Designing a minibinder against a colicin D immunity protein domain

The starting design is a 63-residue minibinder that lays two helices against a colicin D immunity protein domain-containing protein from Actinomycetes. Every structure and outcome here is computed, with no binding measurements behind it.

Target sequence: MNTQKPQDRAWSAPSEVTPGTGVAWQLRFMNDLTNGQMSGPEFARAWLSARRRVLDGNERVRENFERILYDVFYLLDDYVIDPALRGPDDITDEQLVDRVRDCLERLRGLERK

Starting binder: MLKEYSKREYKDFLPRLKKKLEKVIKDFEAIVESGEATEEDIERFIIKAYQTVPKHVSNFLAL

Predicted starting complex, target first:
Amino acid sequence: MNTQKPQDRAWSAPSEVTPGTGVAWQLRFMNDLTNGQMSGPEFARAWLSARRRVLDGNERVRENFERILYDVFYLLDDYVIDPALRGPDDITDEQLVDRVRDCLERLRGLERK
Amino acid sequence: MLKEYSKREYKDFLPRLKKKLEKVIKDFEAIVESGEATEEDIERFIIKAYQTVPKHVSNFLAL
Repeated sequence: MNTQKPQDRAWSAPSEVTPGTGVAWQLRFMNDLTNGQMSGPEFARAWLSARRRVLDGNERVRENFERILYDVFYLLDDYVIDPALRGPDDITDEQLVDRVRDCLERLRGLERK
Repeated sequence: MLKEYSKREYKDFLPRLKKKLEKVIKDFEAIVESGEATEEDIERFIIKAYQTVPKHVSNFLAL
């Protein structure tokens, strides 16, 4: 328990993120979704649960990193988890995957200067 | 068995629902103001408005 280490600086890129943190889990779930190892509904539940840990743990990322994570959050706010309730204007699981894949590509871009 | 929800989750429920309803209404108002609203547009609006609350509730309960 006393192994807590405050963040000295906000993380600028995925490679800087400490394993076991909420952000680390969010990144893991994004990869699992796009690799077909997690369904859209499973992803929505897991990713948003990890977001609660990010907020509770006061985890900090740089502004352009944060913007990408907010885009995922707002995407999931519009995502109808129960497929039986979806209408023609609701995003599909394929569209969810495509949008999250785009977010992952943007995150990879942060690794370089 | 009903799941216990935090006060934070309840605080977010209504504001998020309100935003979703406001968008549905605003999108339809734009179509009406264009003067190009079709019978299909009206029907689509009614269905969207009708389903917004059940979708929001279903998502909340699924988390």

On the binder's first helix, Glu9 forms a salt bridge with target Arg52, while Arg16 and Lys20 meet target Asp77. On the second, Arg44 and Lys48 pair with target Asp89, Lys55 pairs with target Asp90, and Asn59 hydrogen-bonds to the backbone of a target loop. The binder ends with Leu63 resting on target Arg45 and Leu48.

Each step mutates the best binder so far, the incumbent, and is compared with it.

Step 1. What do arginine 44 to lysine, lysine 48 to arginine and serine 58 to leucine do to complex formation? The two basic residues pair with target Asp89, and Ser58 grazes target Asp82 and Leu85. Result: Complex formation is predicted to be about the same, so the incumbent stays. The binder shifts pose, with Lys44 and Arg48 against target Leu85 and Leu58 just reaching target Arg52. The new packing may offset the lost salt bridges.

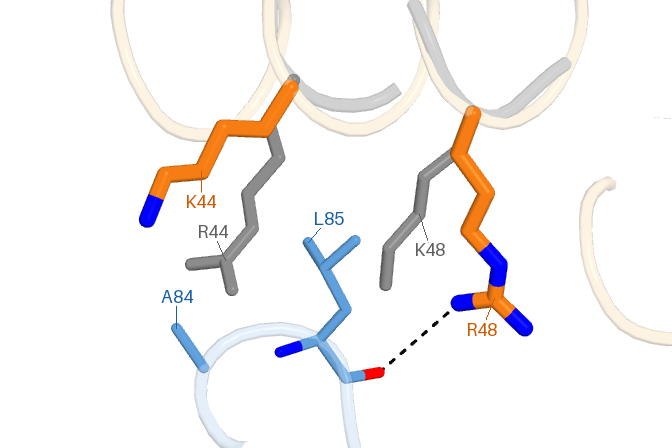
Arginine 44 to lysine and lysine 48 to arginine near target Ala84 and Leu85, with the old binder overlaid on the new pose, old side chains gray, new ones orange and target residues blue. These views use one predicted model apiece and draw its polar contacts as dashes; the text follows the consensus of the predictions, so the two can differ.

Step 2. Is leucine 63 to glutamine a help, a hindrance or neither? Leu63 lies against target Arg45 and Leu48. Result: Neither, by the prediction, and it is not kept. Gln63 still touches target Leu48 and hydrogen-bonds to target Arg52, plausibly an even trade of nonpolar contact for polar.

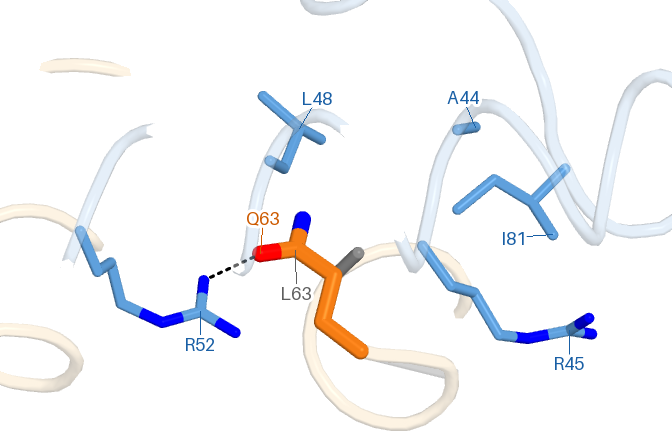
Leucine 63 to glutamine among target Arg45, Leu48 and Arg52.

Step 3. Does proline 54 to lysine raise binding? Pro54, in the second helix, only brushes target Leu85. Result: It does in the model, and this becomes the incumbent. Lys54 packs against target Leu85. Binder Asp12 gains a salt bridge to target Arg52 and the Ala62 backbone a hydrogen bond to target Arg45, while Arg44 and Lys48 release target Asp89. Proline lacks the backbone NH that helices use for hydrogen bonding, so replacing it may steady the helix as well as extend its reach.

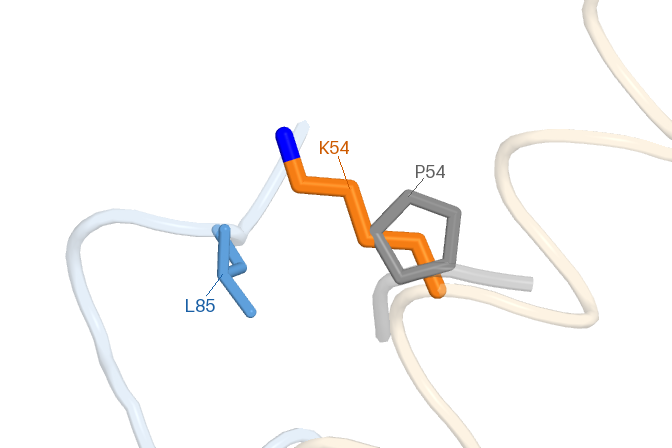
Proline 54 to lysine beside target Leu85.

Step 4. Is arginine 16 to phenylalanine likely to strengthen binding? Arg16 forms a salt bridge with target Asp77. Result: No, it is predicted to weaken it greatly, and is dropped. No reliable pose emerges. The mutation removes a charge partner for the target's aspartate and inserts a rigid ring that may fit poorly.

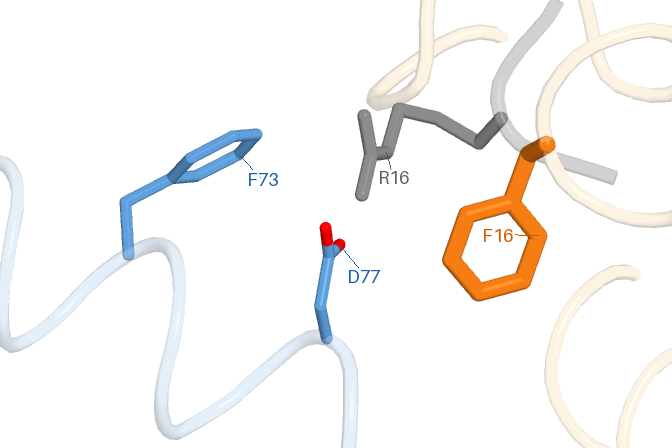
Arginine 16 to phenylalanine near target Phe73 and Asp77.

Step 5. What's the verdict on lysine 55 to histidine with asparagine 59 to tyrosine? Lys55 touches target Val80 and pairs with Asp90; Asn59 hydrogen-bonds to the backbone of target Tyr79 and Ile81. Result: Unfavourable, with weaker predicted binding, so the incumbent stands. In a changed pose, His55 makes no lasting contact and Tyr59 lies against target Leu48, Phe73, Leu76 and Asp77. That packing apparently cannot replace the polar links to the target's loop.

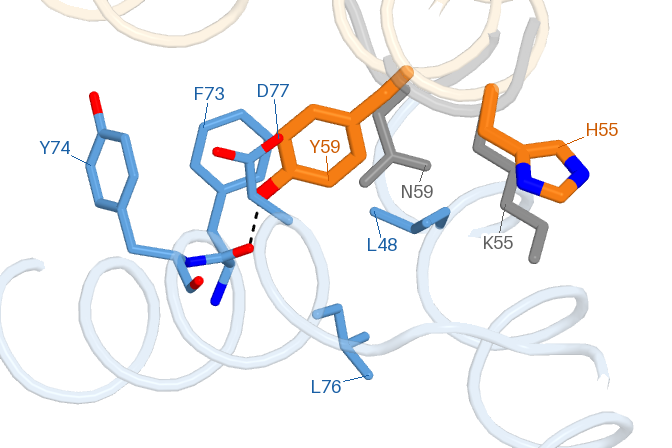
Asparagine 59 to tyrosine and lysine 55 to histidine, with target Leu48, Phe73, Leu76 and Asp77 and the old binder overlaid on the new pose.

Step 6. How would arginine 16 to glutamine and lysine 20 to glutamate change the interaction? Both old residues pair with target Asp77, and Lys20 also hydrogen-bonds to its backbone. Result: They would weaken it sharply, the model predicts, and are discarded. The binder finds no dependable placement, probably because an acidic patch loses two positive partners and faces a new negative charge.

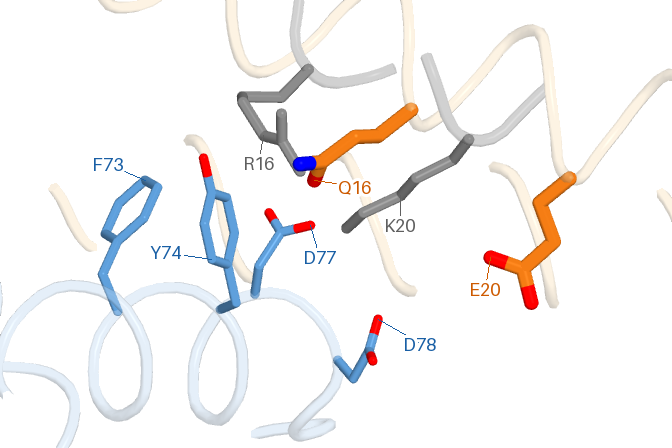
Lysine 20 to glutamate and arginine 16 to glutamine near target Asp77 and Asp78.

Step 7. What do aspartate 12 to glutamate, arginine 16 to leucine and glutamate 22 to leucine mean for the complex? Asp12 pairs with target Arg52 and Arg16 with target Asp77; Glu22 has no lasting contact. Result: Complex formation is predicted to be favoured, and all three carry forward. Glu12 pairs with target Arg51, Leu16 packs against target Phe73 and Asp77, and Leu22 stays off the interface. Binder Glu9 engages target Arg52, while Arg8 moves from there to target Leu55. A longer acid and a compact hydrophobe may suit this surface, though the credit cannot be divided.

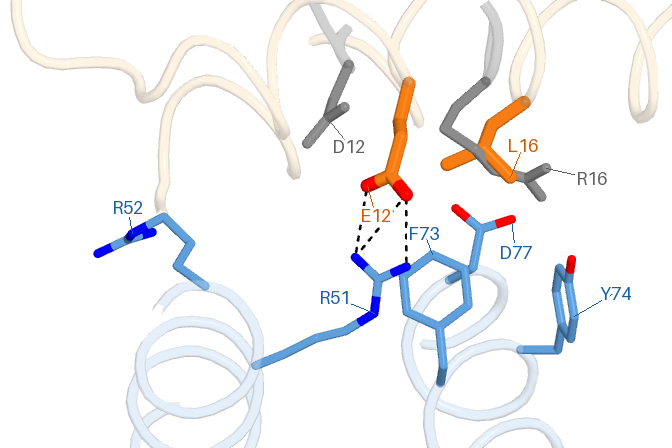
Arginine 16 to leucine and aspartate 12 to glutamate with target Arg51, Arg52, Phe73 and Asp77.

Step 8. Do lysine 19 to phenylalanine and serine 58 to arginine help or hinder? Lys19 skims target Tyr74, and Ser58 skims target Asp82 and Leu85. Result: A large predicted hindrance; neither is kept. No trustworthy pose is found. Added bulk could be responsible, but such light original contacts explain little.

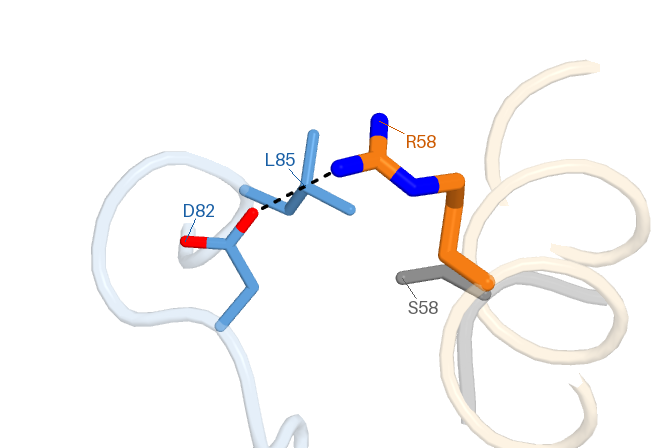
Serine 58 to arginine near target Asp82 and Leu85.

Step 9. Is binding raised by glutamate 12 to tyrosine, leucine 16 to aspartate and leucine 63 to glutamine? Glu12 pairs with target Arg51, Leu16 rests on target Phe73 and Asp77, and Leu63 on target Leu48. Result: It isn't; predicted binding falls steeply, and the incumbent holds. The model cannot place this variant convincingly. Losing the Arg51 salt bridge and setting an acid beside target Asp77 are both plausible causes.

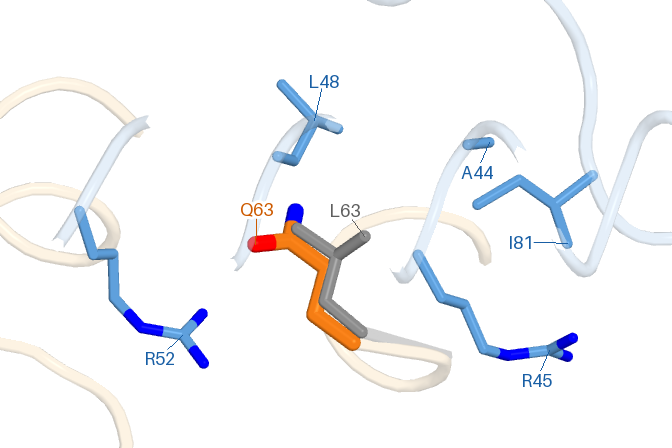
Leucine 63 to glutamine near target Arg45, Leu48 and Arg52, overlaid on the incumbent's pose.

Step 10. Is leucine 63 to glutamine alone likely to strengthen this incumbent's binding? Here Leu63 touches target Leu48. Result: No, it is predicted to be neutral, so leucine stays. Gln63 keeps the same contact, which suggests that the loss in step 9 comes from position 12, position 16 or both.

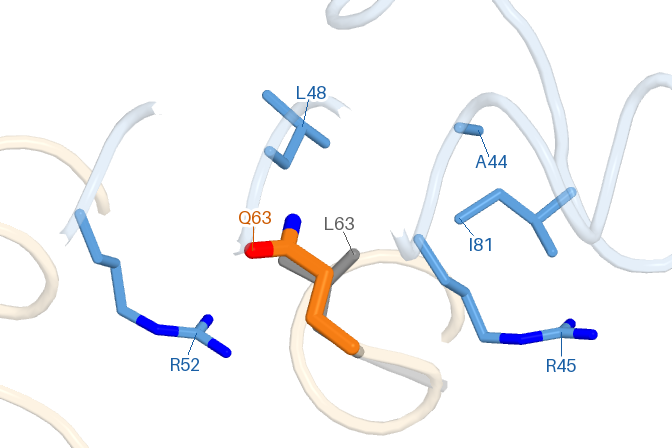
Leucine 63 to glutamine with target Arg45, Leu48 and Ile81.

Step 11. What's the verdict on reverting leucine 16 to arginine and lysine 54 to proline? Leu16 contacts target Phe73 and Asp77, and Lys54 contacts target Leu85. Result: Unfavourable, with lower predicted binding; both reversions are dropped. Arg16 pairs with target Asp77 but misses Phe73, and Pro54 hardly reaches target Leu85. Binder Arg44 also regains target Asp89, yet the restored salt bridges seem not to cover the lost packing.

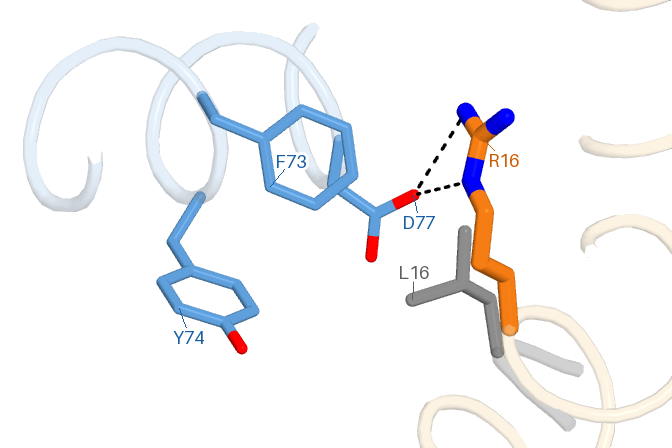
Leucine 16 to arginine near target Phe73, Tyr74 and Asp77.

Step 12. How would leucine 16 to tryptophan change the interaction? Leu16 sits against target Phe73 and Asp77. Result: It is expected to weaken it severely, and leucine remains. No credible pose appears. Together with phenylalanine in step 4, this suggests the spot cannot accommodate a bulky aromatic ring.

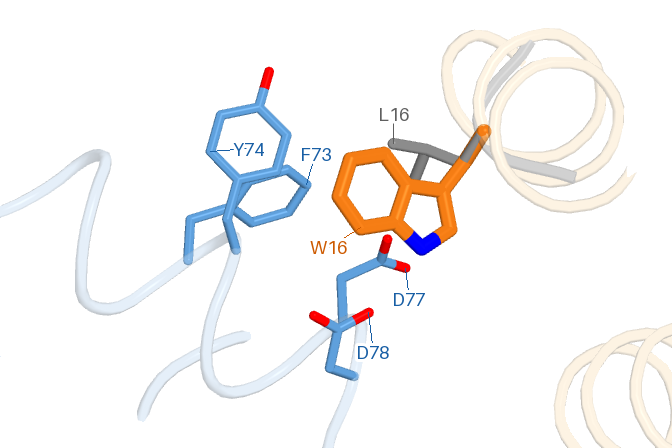
Leucine 16 to tryptophan near target Phe73, Tyr74 and Asp77, overlaid on the incumbent's pose.

Step 13. How does the complex fare with arginine 8 to methionine, glutamate 12 to arginine and leucine 16 to isoleucine? Arg8 touches target Leu55, Glu12 pairs with target Arg51, and Leu16 meets target Phe73 and Asp77. Result: Complex formation is predicted to be strongly disfavoured, leaving the incumbent in place. Met8 keeps target Leu55, but Arg12 turns to target Phe73 and Asp77, and Ile16 touches only Asp77. Binder Lys20 loses its salt bridge there, and Lys54 leaves target Leu85. The charge reversal may steer position 12 away from target Arg51 and into competition with Lys20.

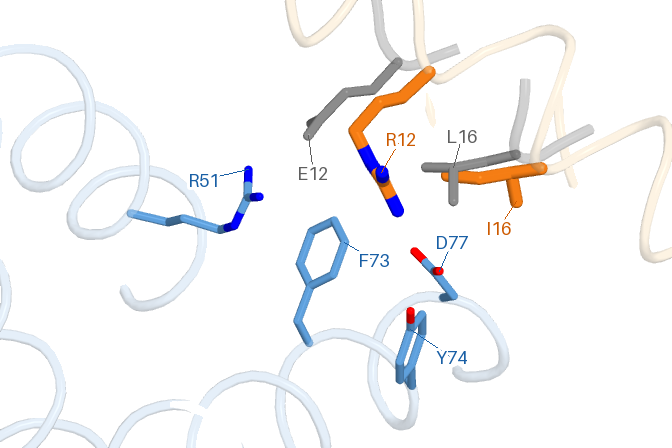
Glutamate 12 to arginine and leucine 16 to isoleucine with target Arg51, Phe73 and Asp77.

Step 14. Are leucine 16 to tyrosine and lysine 55 to arginine a help, a hindrance or neither? Leu16 lies on target Phe73 and Asp77; Lys55 lies on target Val80 and Leu85 and pairs with Asp90. Result: A major hindrance in the prediction, so both are set aside. The pose is unresolved. Tyrosine fits the pattern of aromatics faring badly at position 16, leaving the effect of Arg55 unknown.

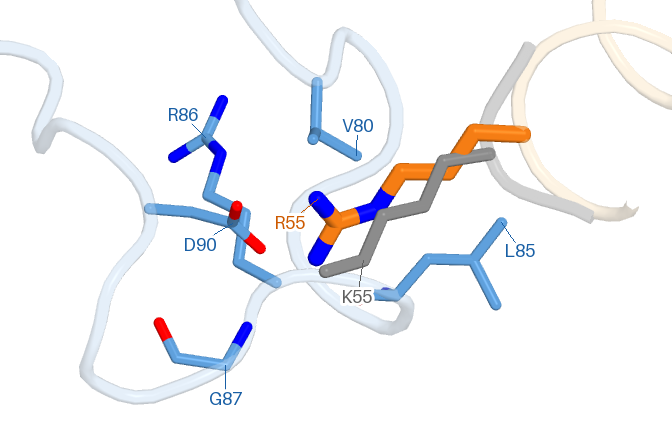
Lysine 55 to arginine near target Val80, Leu85 and Asp90, overlaid on the incumbent's pose.

Step 15. Do proline 15 to serine and isoleucine 42 to leucine raise binding? Neither old residue is in lasting contact with the target. Result: They do, as modelled, making a new incumbent. The new residues also stay clear of the target, and binder Lys20 loses some packing on target Asp77, so contacts don't explain the gain. Both substitutions generally favour helices and may improve the binder's own fold.

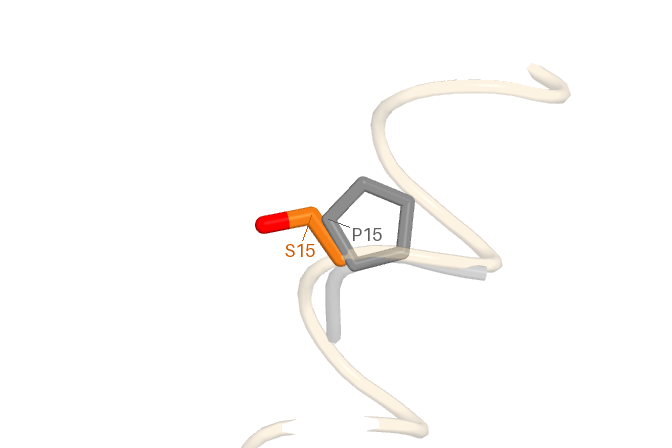
Proline 15 to serine, with no target residue near enough to draw.

Step 16. Is tyrosine 5 to phenylalanine likely to strengthen binding? Tyr5, in the binder's opening loop, has no regular target contact. Result: No, predicted binding is about level, and tyrosine stays. Phe5 is equally detached, so the hydroxyl probably matters little. Binder Lys3 comes near the like-charged target Arg52 without evident cost.

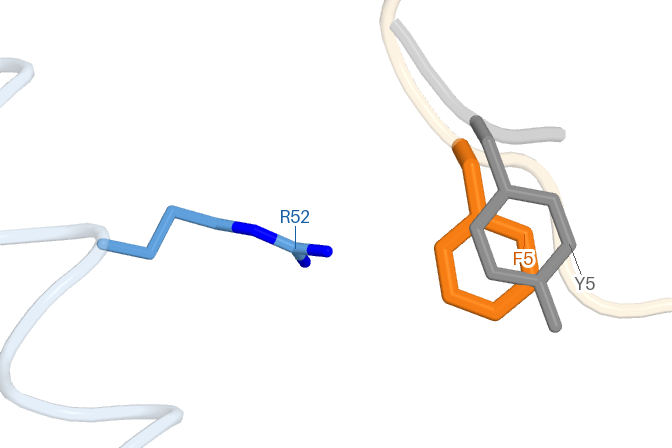
Tyrosine 5 to phenylalanine with target Arg52.

Step 17. What's the verdict on arginine 8 to glutamine with glutamate 12 to aspartate? Arg8 now rests on target Leu55 and pairs with Asp56; Glu12 pairs with target Arg51 and touches Phe73. Result: Unfavourable, with weaker computed binding, and the pair is not kept. Neither new residue holds a contact. Glutamine lacks the charge for target Asp56, and aspartate is probably too short for target Arg51.

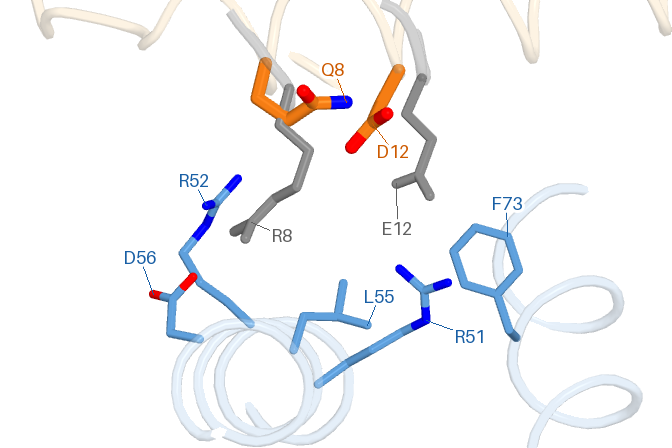
Arginine 8 to glutamine and glutamate 12 to aspartate with target Arg51, Leu55, Asp56 and Phe73.

Step 18. How would arginine 8 to aspartate, glutamate 12 to asparagine and leucine 16 to arginine change the interaction? The old residues hold target Leu55 and Asp56, Arg51 and Phe73, and Phe73 and Asp77, respectively. Result: They are predicted to weaken it greatly; the incumbent remains. Asp8 and Asn12 disengage, and binder Glu9 loses its salt bridge to target Arg52. Arg16 touches target Tyr74 and pairs with Asp77, apparently too little to replace the first helix's other charge pairs.

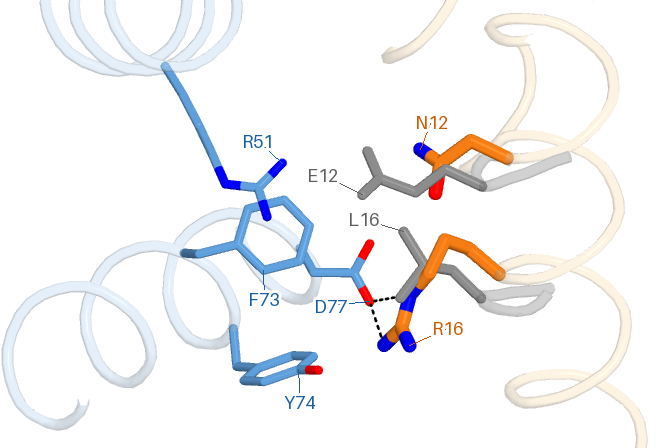
Leucine 16 to arginine and glutamate 12 to asparagine with target Arg51, Phe73, Tyr74 and Asp77.

Step 19. What becomes of the complex with glutamate 9 to aspartate, lysine 20 to phenylalanine and asparagine 59 to leucine? Glu9 pairs with target Arg52, Lys20 with target Asp77, and Asn59 hydrogen-bonds to the backbone of target Tyr79 and Ile81. Result: Its formation is predicted to be heavily disfavoured, and none is kept. No convincing pose results. Shortening one polar anchor and making two others nonpolar probably costs too much, though their shares are unknown.

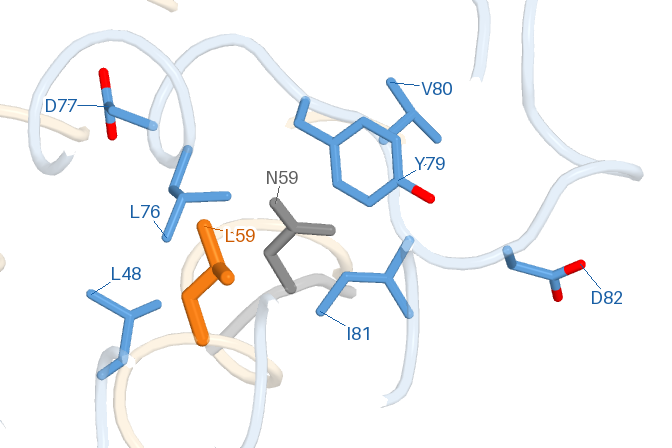
Asparagine 59 to leucine near target Tyr79, Val80 and Ile81.

The best design is the one from step 15, with a confidently modelled interface and far better predicted binding than the start. It carries aspartate 12 to glutamate, proline 15 to serine, arginine 16 to leucine, glutamate 22 to leucine, isoleucine 42 to leucine and proline 54 to lysine.

Final binder: MLKEYSKREYKEFLSLLKKKLLKVIKDFEAIVESGEATEEDLERFIIKAYQTVKKHVSNFLAL

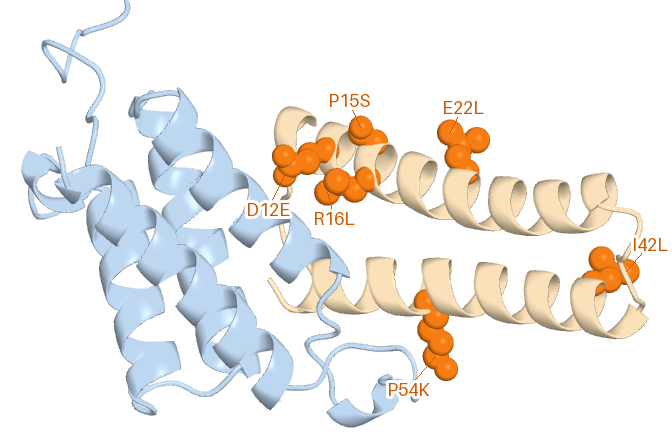
The final complex, with the target pale blue, the binder pale orange and side chains that differ from the start as orange spheres.

So what does this target want? Along the binder's first helix, the predictions favour long, charge-matched side chains: Arg8 for target Asp56, Glu9 for Arg52, Glu12 for Arg51 and Lys20 for Asp77. Among these, position 16 does best as leucine, against target Phe73 and Asp77. On the second helix they favour Lys54 against target Leu85, Lys55 paired with target Asp90, and Asn59 bonded to the backbone of target Tyr79 and Ile81, with Ala62 resting on target Ile81. Position 63 accepts leucine or glutamine, and the salt bridges to target Asp89 appear dispensable.

The predictions argue against aromatics at position 16 and proline at 54. With less certainty, because these mutations come in groups, they also disfavour proline at 15, acids facing target Asp77, and shortening, neutralising or reversing the charged anchors.